Changing a minibinder against a Sphingomonas DUF4287 domain-containing protein

Target sequence: MAQAQYSDEAIAAATGRTWPEWRQLLDGIDAAKLSHKDIAAKLHSEHGVPGWWSQMLTVEYERAIGRRVIGQTCTGDFSAAATRTLPGDKDAAIAAWRAAVAGMDTFDGVPFAGPPRESSTEKWRYWRVDLADGTKVTAMGSDKAPGKAGLAVNHDKLADADAVARWKGYWGPFLKGVGG

Starting binder, 71 residues in three helices: SNEDEDMEFLYELFQKMMRRMRRALRRAGAKDEAARARIRKRYQRQYDRWYRRYKNGEITLEEIYFEFMNQ

The site has a helical side, around target H36, G51, W52, Q55 and M56, and a strand surface that includes target T83, W124, Y126, R128, M140 and N154. Binder helices 1 and 2 face the former, and helix 3 faces the latter. All structures and outcomes here come from computation, with nothing measured in the laboratory.

Each design is compared with the reference, the best design so far, which is initially the starting binder. Changes are always in the binder, and target residues are marked as such.

Problem: What do R22Y in helix 1 and Y65L in helix 3 do?

Solution: The design ranks about the same, so the reference stays. Y22 rests on target Q5, which arginine only grazed. L65 still touches target N154 but, lacking a hydroxyl, gives up hydrogen bonds to target S79 and D156. Gain and loss may cancel.

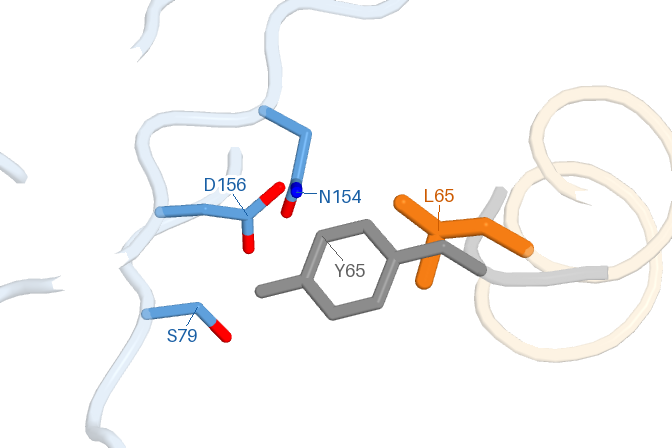
Y65L beside target S79, N154 and D156, with the old side chain gray, the new one orange and target residues blue. These views use one predicted model apiece and draw its polar contacts as dashes; the text follows the consensus of the predictions, so the two can differ.

Problem: How do M7G and R22M in helix 1 fare with Q44A in helix 2?

Solution: They are expected to enhance affinity, and all enter the reference. G7 largely lets go of target K37, while M22 settles against target Q5. A44 keeps glutamine's contact with target W52, which binder M17 now also reaches. A less polar surround may suit that tryptophan, though no change is isolated.

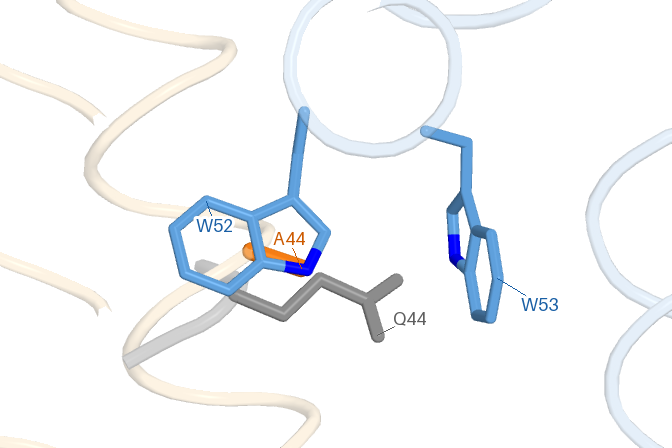
Q44A with target W52 and W53.

Problem: What follows from E8H alone, in helix 1?

Solution: The ranking is essentially unchanged, and the change is not kept. Neither glutamate nor histidine holds a steady target contact here, which may explain the indifference.

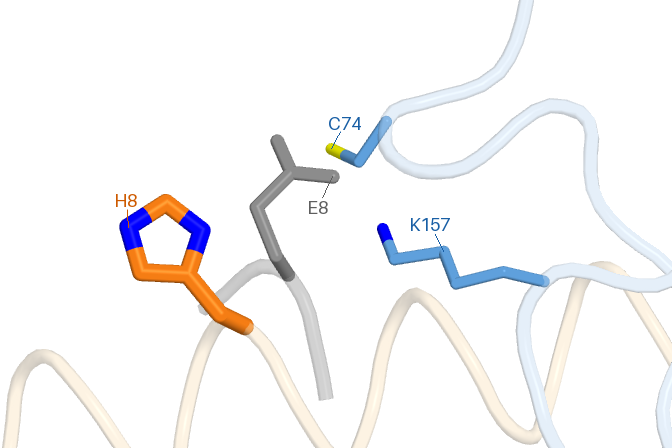
E8H with target C74 and K157.

Problem: What about E12G in helix 1, with R36I and D48E in helix 2?

Solution: The design ranks far worse and is dropped, with no reliable binding arrangement predicted. E12 and R36 only brushed the target, but D48 hydrogen-bonded to the backbone of target G51 and W52. Glutamate may be too long for that geometry, and glycine may also weaken helix 1.

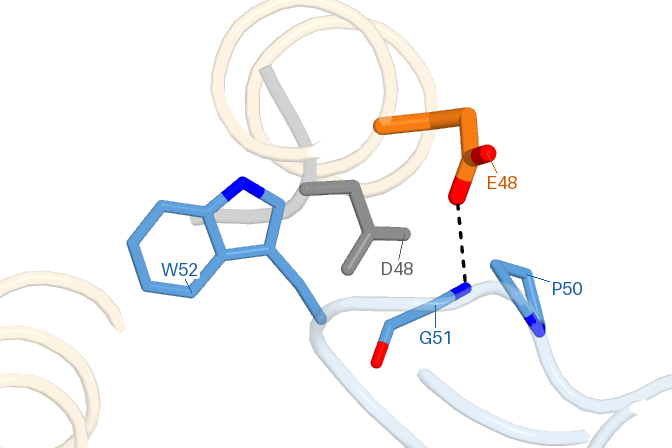
D48E with target P50, G51 and W52.

Problem: How does N70M, near the end of helix 3, compare?

Solution: It is favored by the calculation and joins the reference. Asparagine had no lasting contact, whereas methionine lies against target T83, K144 and G150. The binder shifts, and its F66 gains target G141 and G150. A flexible, nonpolar side chain plausibly covers this strand surface better.

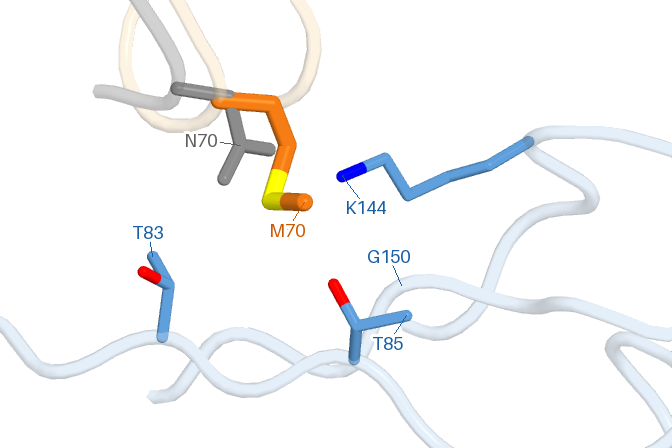
N70M with target T83, T85, K144 and G150.

Problem: What if M70N reverses that, alongside Q15L in helix 1 and R49K in helix 2?

Solution: The design ranks about level, and the reference keeps M70. N70 retains target T83 but loses target K144 and G150. Position 15 skims the target before and after, and position 49 stays clear of it. The contacts do not explain the tie, which tempers the case for methionine.

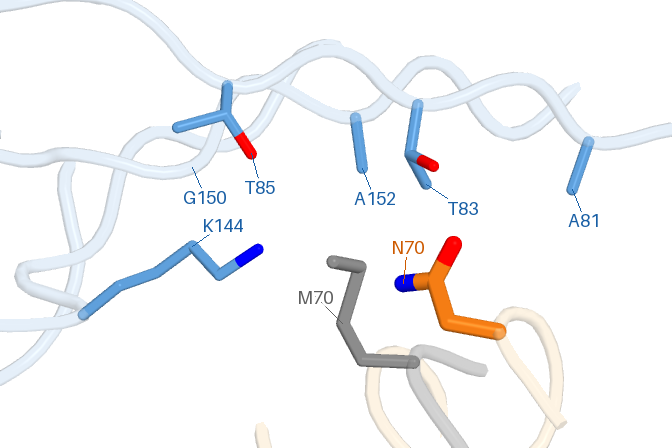
M70N with target A81, T83, T85, K144, G150 and A152.

Problem: What happens when E8H in helix 1 is paired with M69R in helix 3?

Solution: The pair ranks better, and both are carried forward. H8 now brushes the target loop around T73. M69 lay on target T83 and A152; arginine lies along target A81 and T83 and hydrogen-bonds to target N154. Its long stem and polar tip seem suited to this mixed surface. Since E8H alone made little difference in an earlier reference, R69 is the likelier contributor.

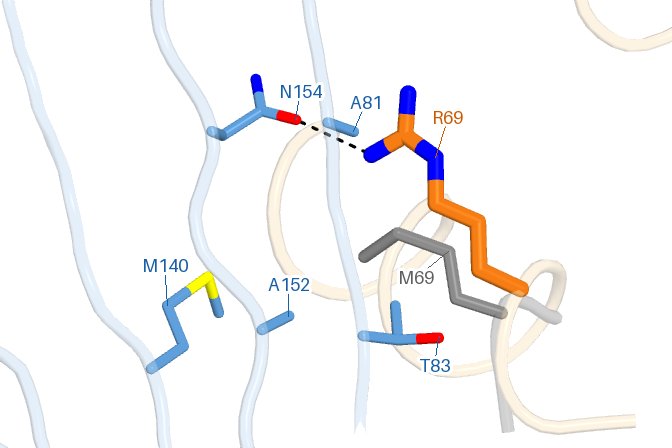
M69R with target A81, T83, M140, A152 and N154.

Problem: How does helix 1 take L10Y and Q15L?

Solution: The calculation strongly disfavors them, and neither is kept. Position 10 only grazes target Q55 as either residue, and L15 loses a faint contact with target T73. These small differences do not account for so large a fall.

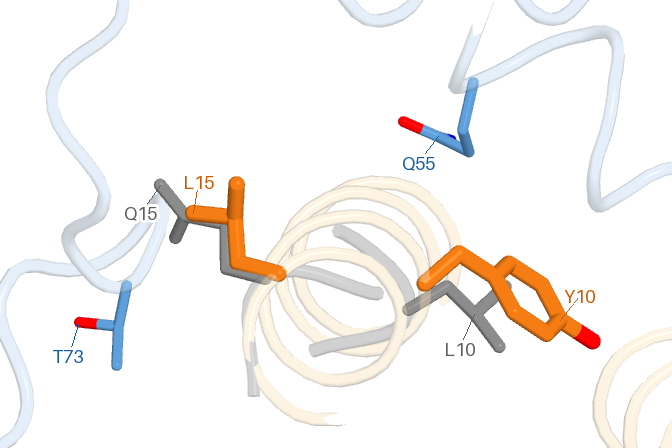
Q15L and L10Y with target Q55 and T73.

Problem: What comes of G7Y and Y11L in helix 1, plus M70Y in helix 3?

Solution: Predicted affinity falls sharply, so the reference stands. Y7 gains target K37, but L11 loses tyrosine's contacts with target Q55 and V59. Y70 leaves target T83, G150 and L151 for target W124, M140 and N154, hydrogen-bonding to the last. The binder shifts and forms new salt bridges, yet the added rings may be pushing it out of a better fit.

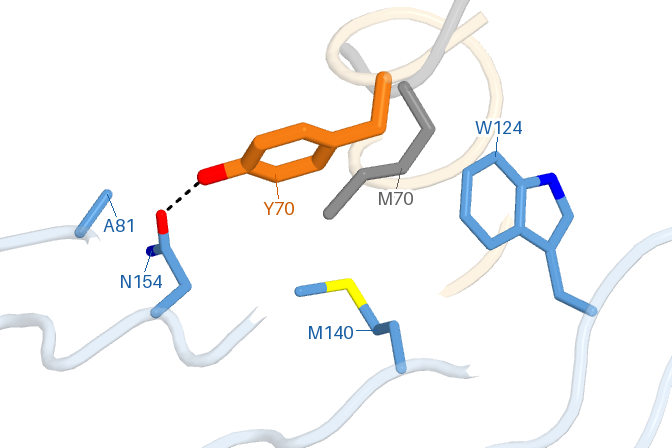
M70Y with target A81, W124, M140 and N154, the old binder laid onto the new pose.

Problem: What is the effect of M17I in helix 1, with E62V and R69H in helix 3?

Solution: The design ranks much worse and is set aside. I17 sits more firmly on target W52. V62 keeps target M140 and removes a like charge near target D156, but forfeits the salt bridge to target R128. H69 keeps target A81 while losing target T83 and the hydrogen bond to target N154. The lost polar pairings probably outweigh the gains.

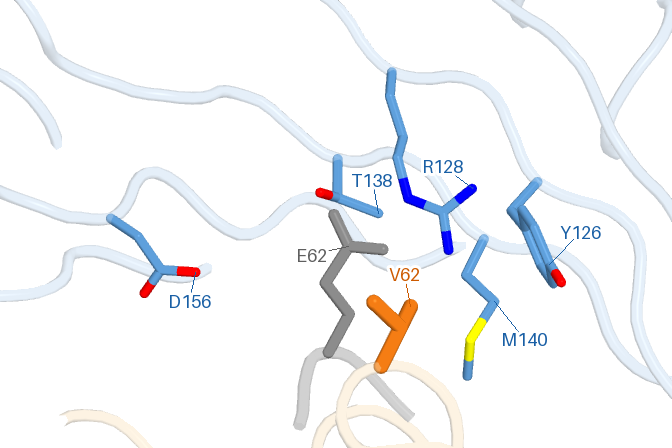
E62V with target Y126, R128, T138, M140 and D156.

Problem: Where do Y11Q and F14L in helix 1 and E63Y in helix 3 lead?

Solution: The calculation heavily disfavors this design and cannot place it with confidence, so it is discarded. Y11 covered target H36, Q55, V59 and V69, F14 covered target W52, Q55 and M56, and E63 hydrogen-bonded to target Y126. Removing rings on one side while adding bulk on the other may disturb both.

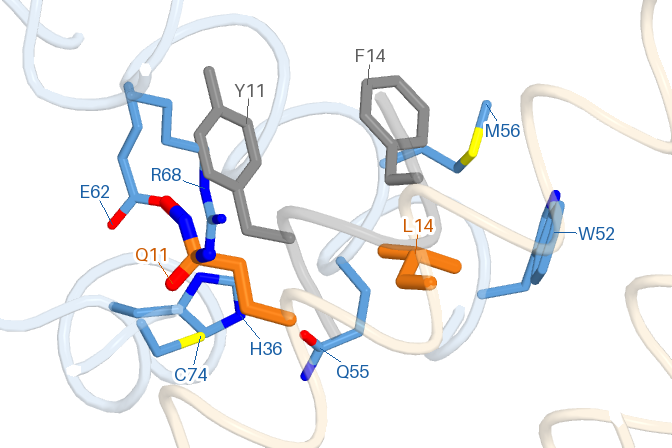
Y11Q and F14L with target H36, W52, Q55, M56, E62, R68 and C74.

Problem: How do Y47M in helix 2 and E63Q in helix 3 rank?

Solution: They rank far worse and are not adopted. M47 holds target W52 but loses target G51 and Q55. Q63 preserves the hydrogen bond to target Y126, with less contact around it. The binder moves, and its M18 and M21 leave target W52. The flat tyrosine may help seat the helices, though the lost charge could also matter.

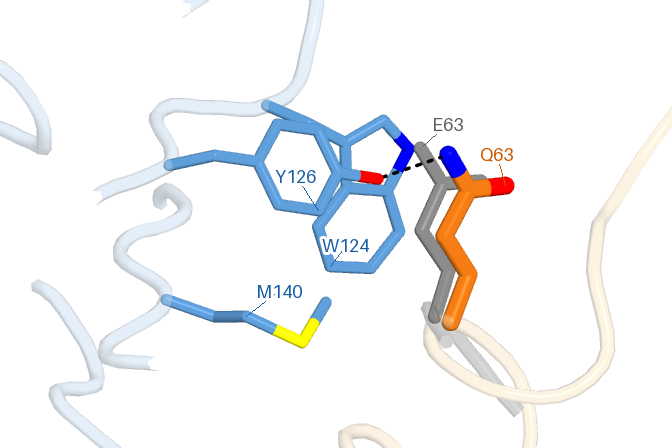
E63Q with target W124, Y126 and M140.

Problem: What do F14K and M18S in helix 1 do together with R69E in helix 3?

Solution: They are expected to reduce affinity greatly and are left behind; no dependable pose emerges. F14 and M18 both covered target W52 and M56, a nonpolar patch that a charged lysine and a small serine should suit poorly. R69E also reverses the charge of the side chain bonded to target N154.

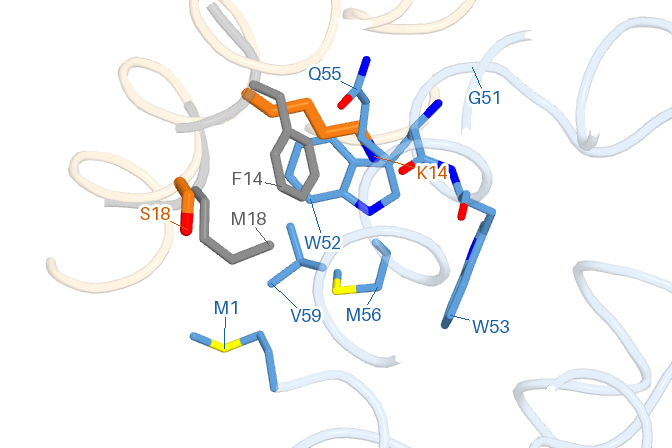
F14K and M18S with target M1, G51, W52, W53, Q55, M56 and V59, the variant laid onto the earlier design's pose.

Problem: What about Y47F in helix 2 with E62Y in helix 3?

Solution: The design ranks far below the reference, which remains, and its placement is uncertain. Y47 lay against target G51, W52 and Q55, and phenylalanine removes only its hydroxyl. E62Y replaces the acid paired with target R128 by a bulky neutral ring. That seems the likelier cause, but neither change is tried alone.

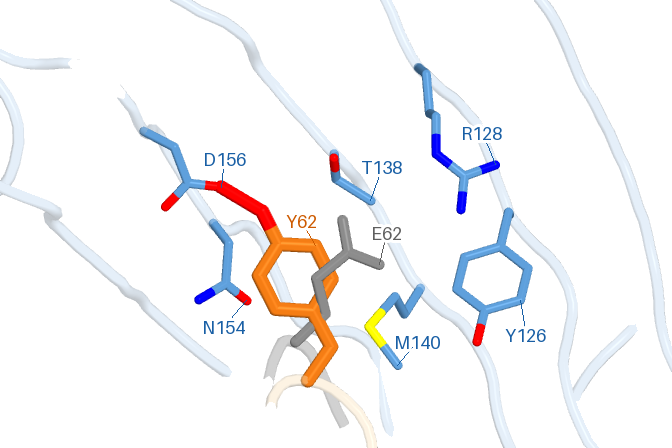
E62Y with target Y126, R128, T138, M140, N154 and D156.

Problem: How does the calculation treat Y11R, Y51M and L61R, in helices 1, 2 and 3 respectively?

Solution: It favors them, and all enter the reference. R11 keeps target H36 and trades tyrosine's other contacts for a salt bridge to target E62, while binder F14 picks up target V59. M51 touches target H44 and G51 as tyrosine did, and R61 brushes target C74 and T75, where leucine had no steady contact. The new charge pair is a plausible reason, though the credit is shared.

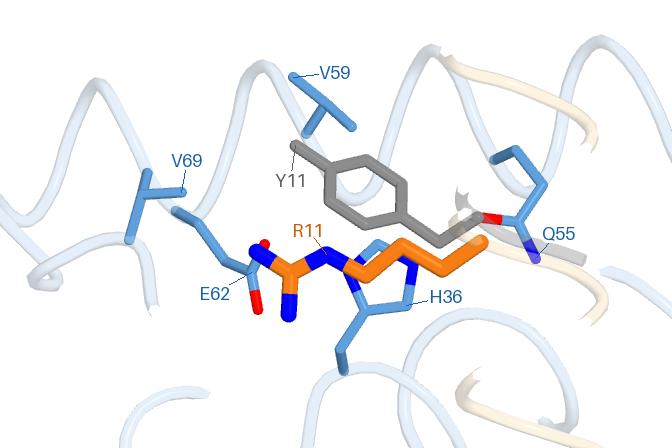
Y11R with target H36, Q55, V59, E62 and V69.

Problem: What results from R11V and M21L in helix 1, with E63D in helix 3?

Solution: The design ranks worse and is not kept. V11 touches target H36 and K37 but cannot pair with target E62. L21 stays on target W52, like methionine. D63, probably too short, loses the hydrogen bonds to target W124 and Y126. The binder shifts, and its E62 parts from target R128.

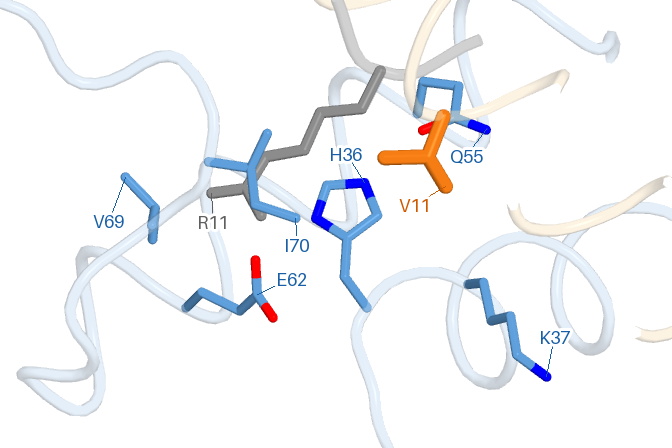
R11V with target H36, K37, Q55, E62, V69 and I70.

The best design overall is the reference formed by Y11R, Y51M and L61R, which also carries M7G, E8H, R22M, Q44A, M69R and N70M. It ranks far better than the start, and its interface is predicted with confidence.

Final sequence: SNEDEDGHFLRELFQKMMRRMMRALRRAGAKDEAARARIRKRYARQYDRWMRRYKNGEITREEIYFEFRMQ

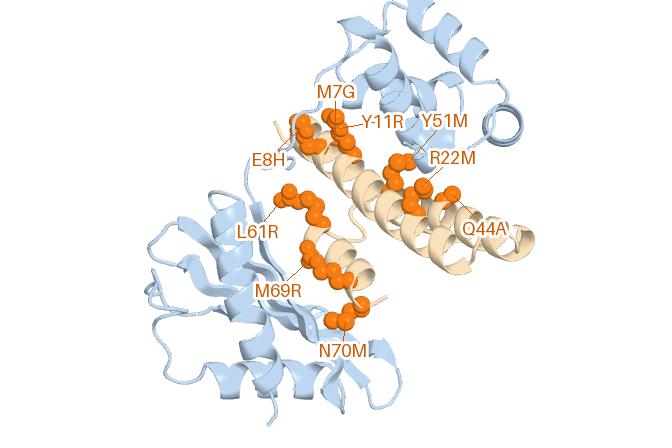
The final complex, with the target pale blue, the binder pale orange and side chains that differ from the start as orange spheres.

On the helical side, the predictions favor nonpolar cover for target W52, supplied by binder F14, M17, M18, M21, A44 and Y47. At the edges, they favor a short acid at binder 48 for the backbone of target G51 and W52, and arginine at binder 11 for target E62.

On the strands, they favor glutamate at binder 62 for target R128 and at binder 63 for target W124 and Y126, with arginine at binder 69 reaching target N154. Binder F66, never varied, lies against target W124 and M140. Beside it, a flexible methionine at binder 70 is favored, with some doubt.

The predictions argue against polar replacements at binder 14 and 18, removing the charge at 62, altering the length of the acids at 48 and 63, and adding rings at 7 and 70. These warnings come from combined changes, so each position's share remains an inference.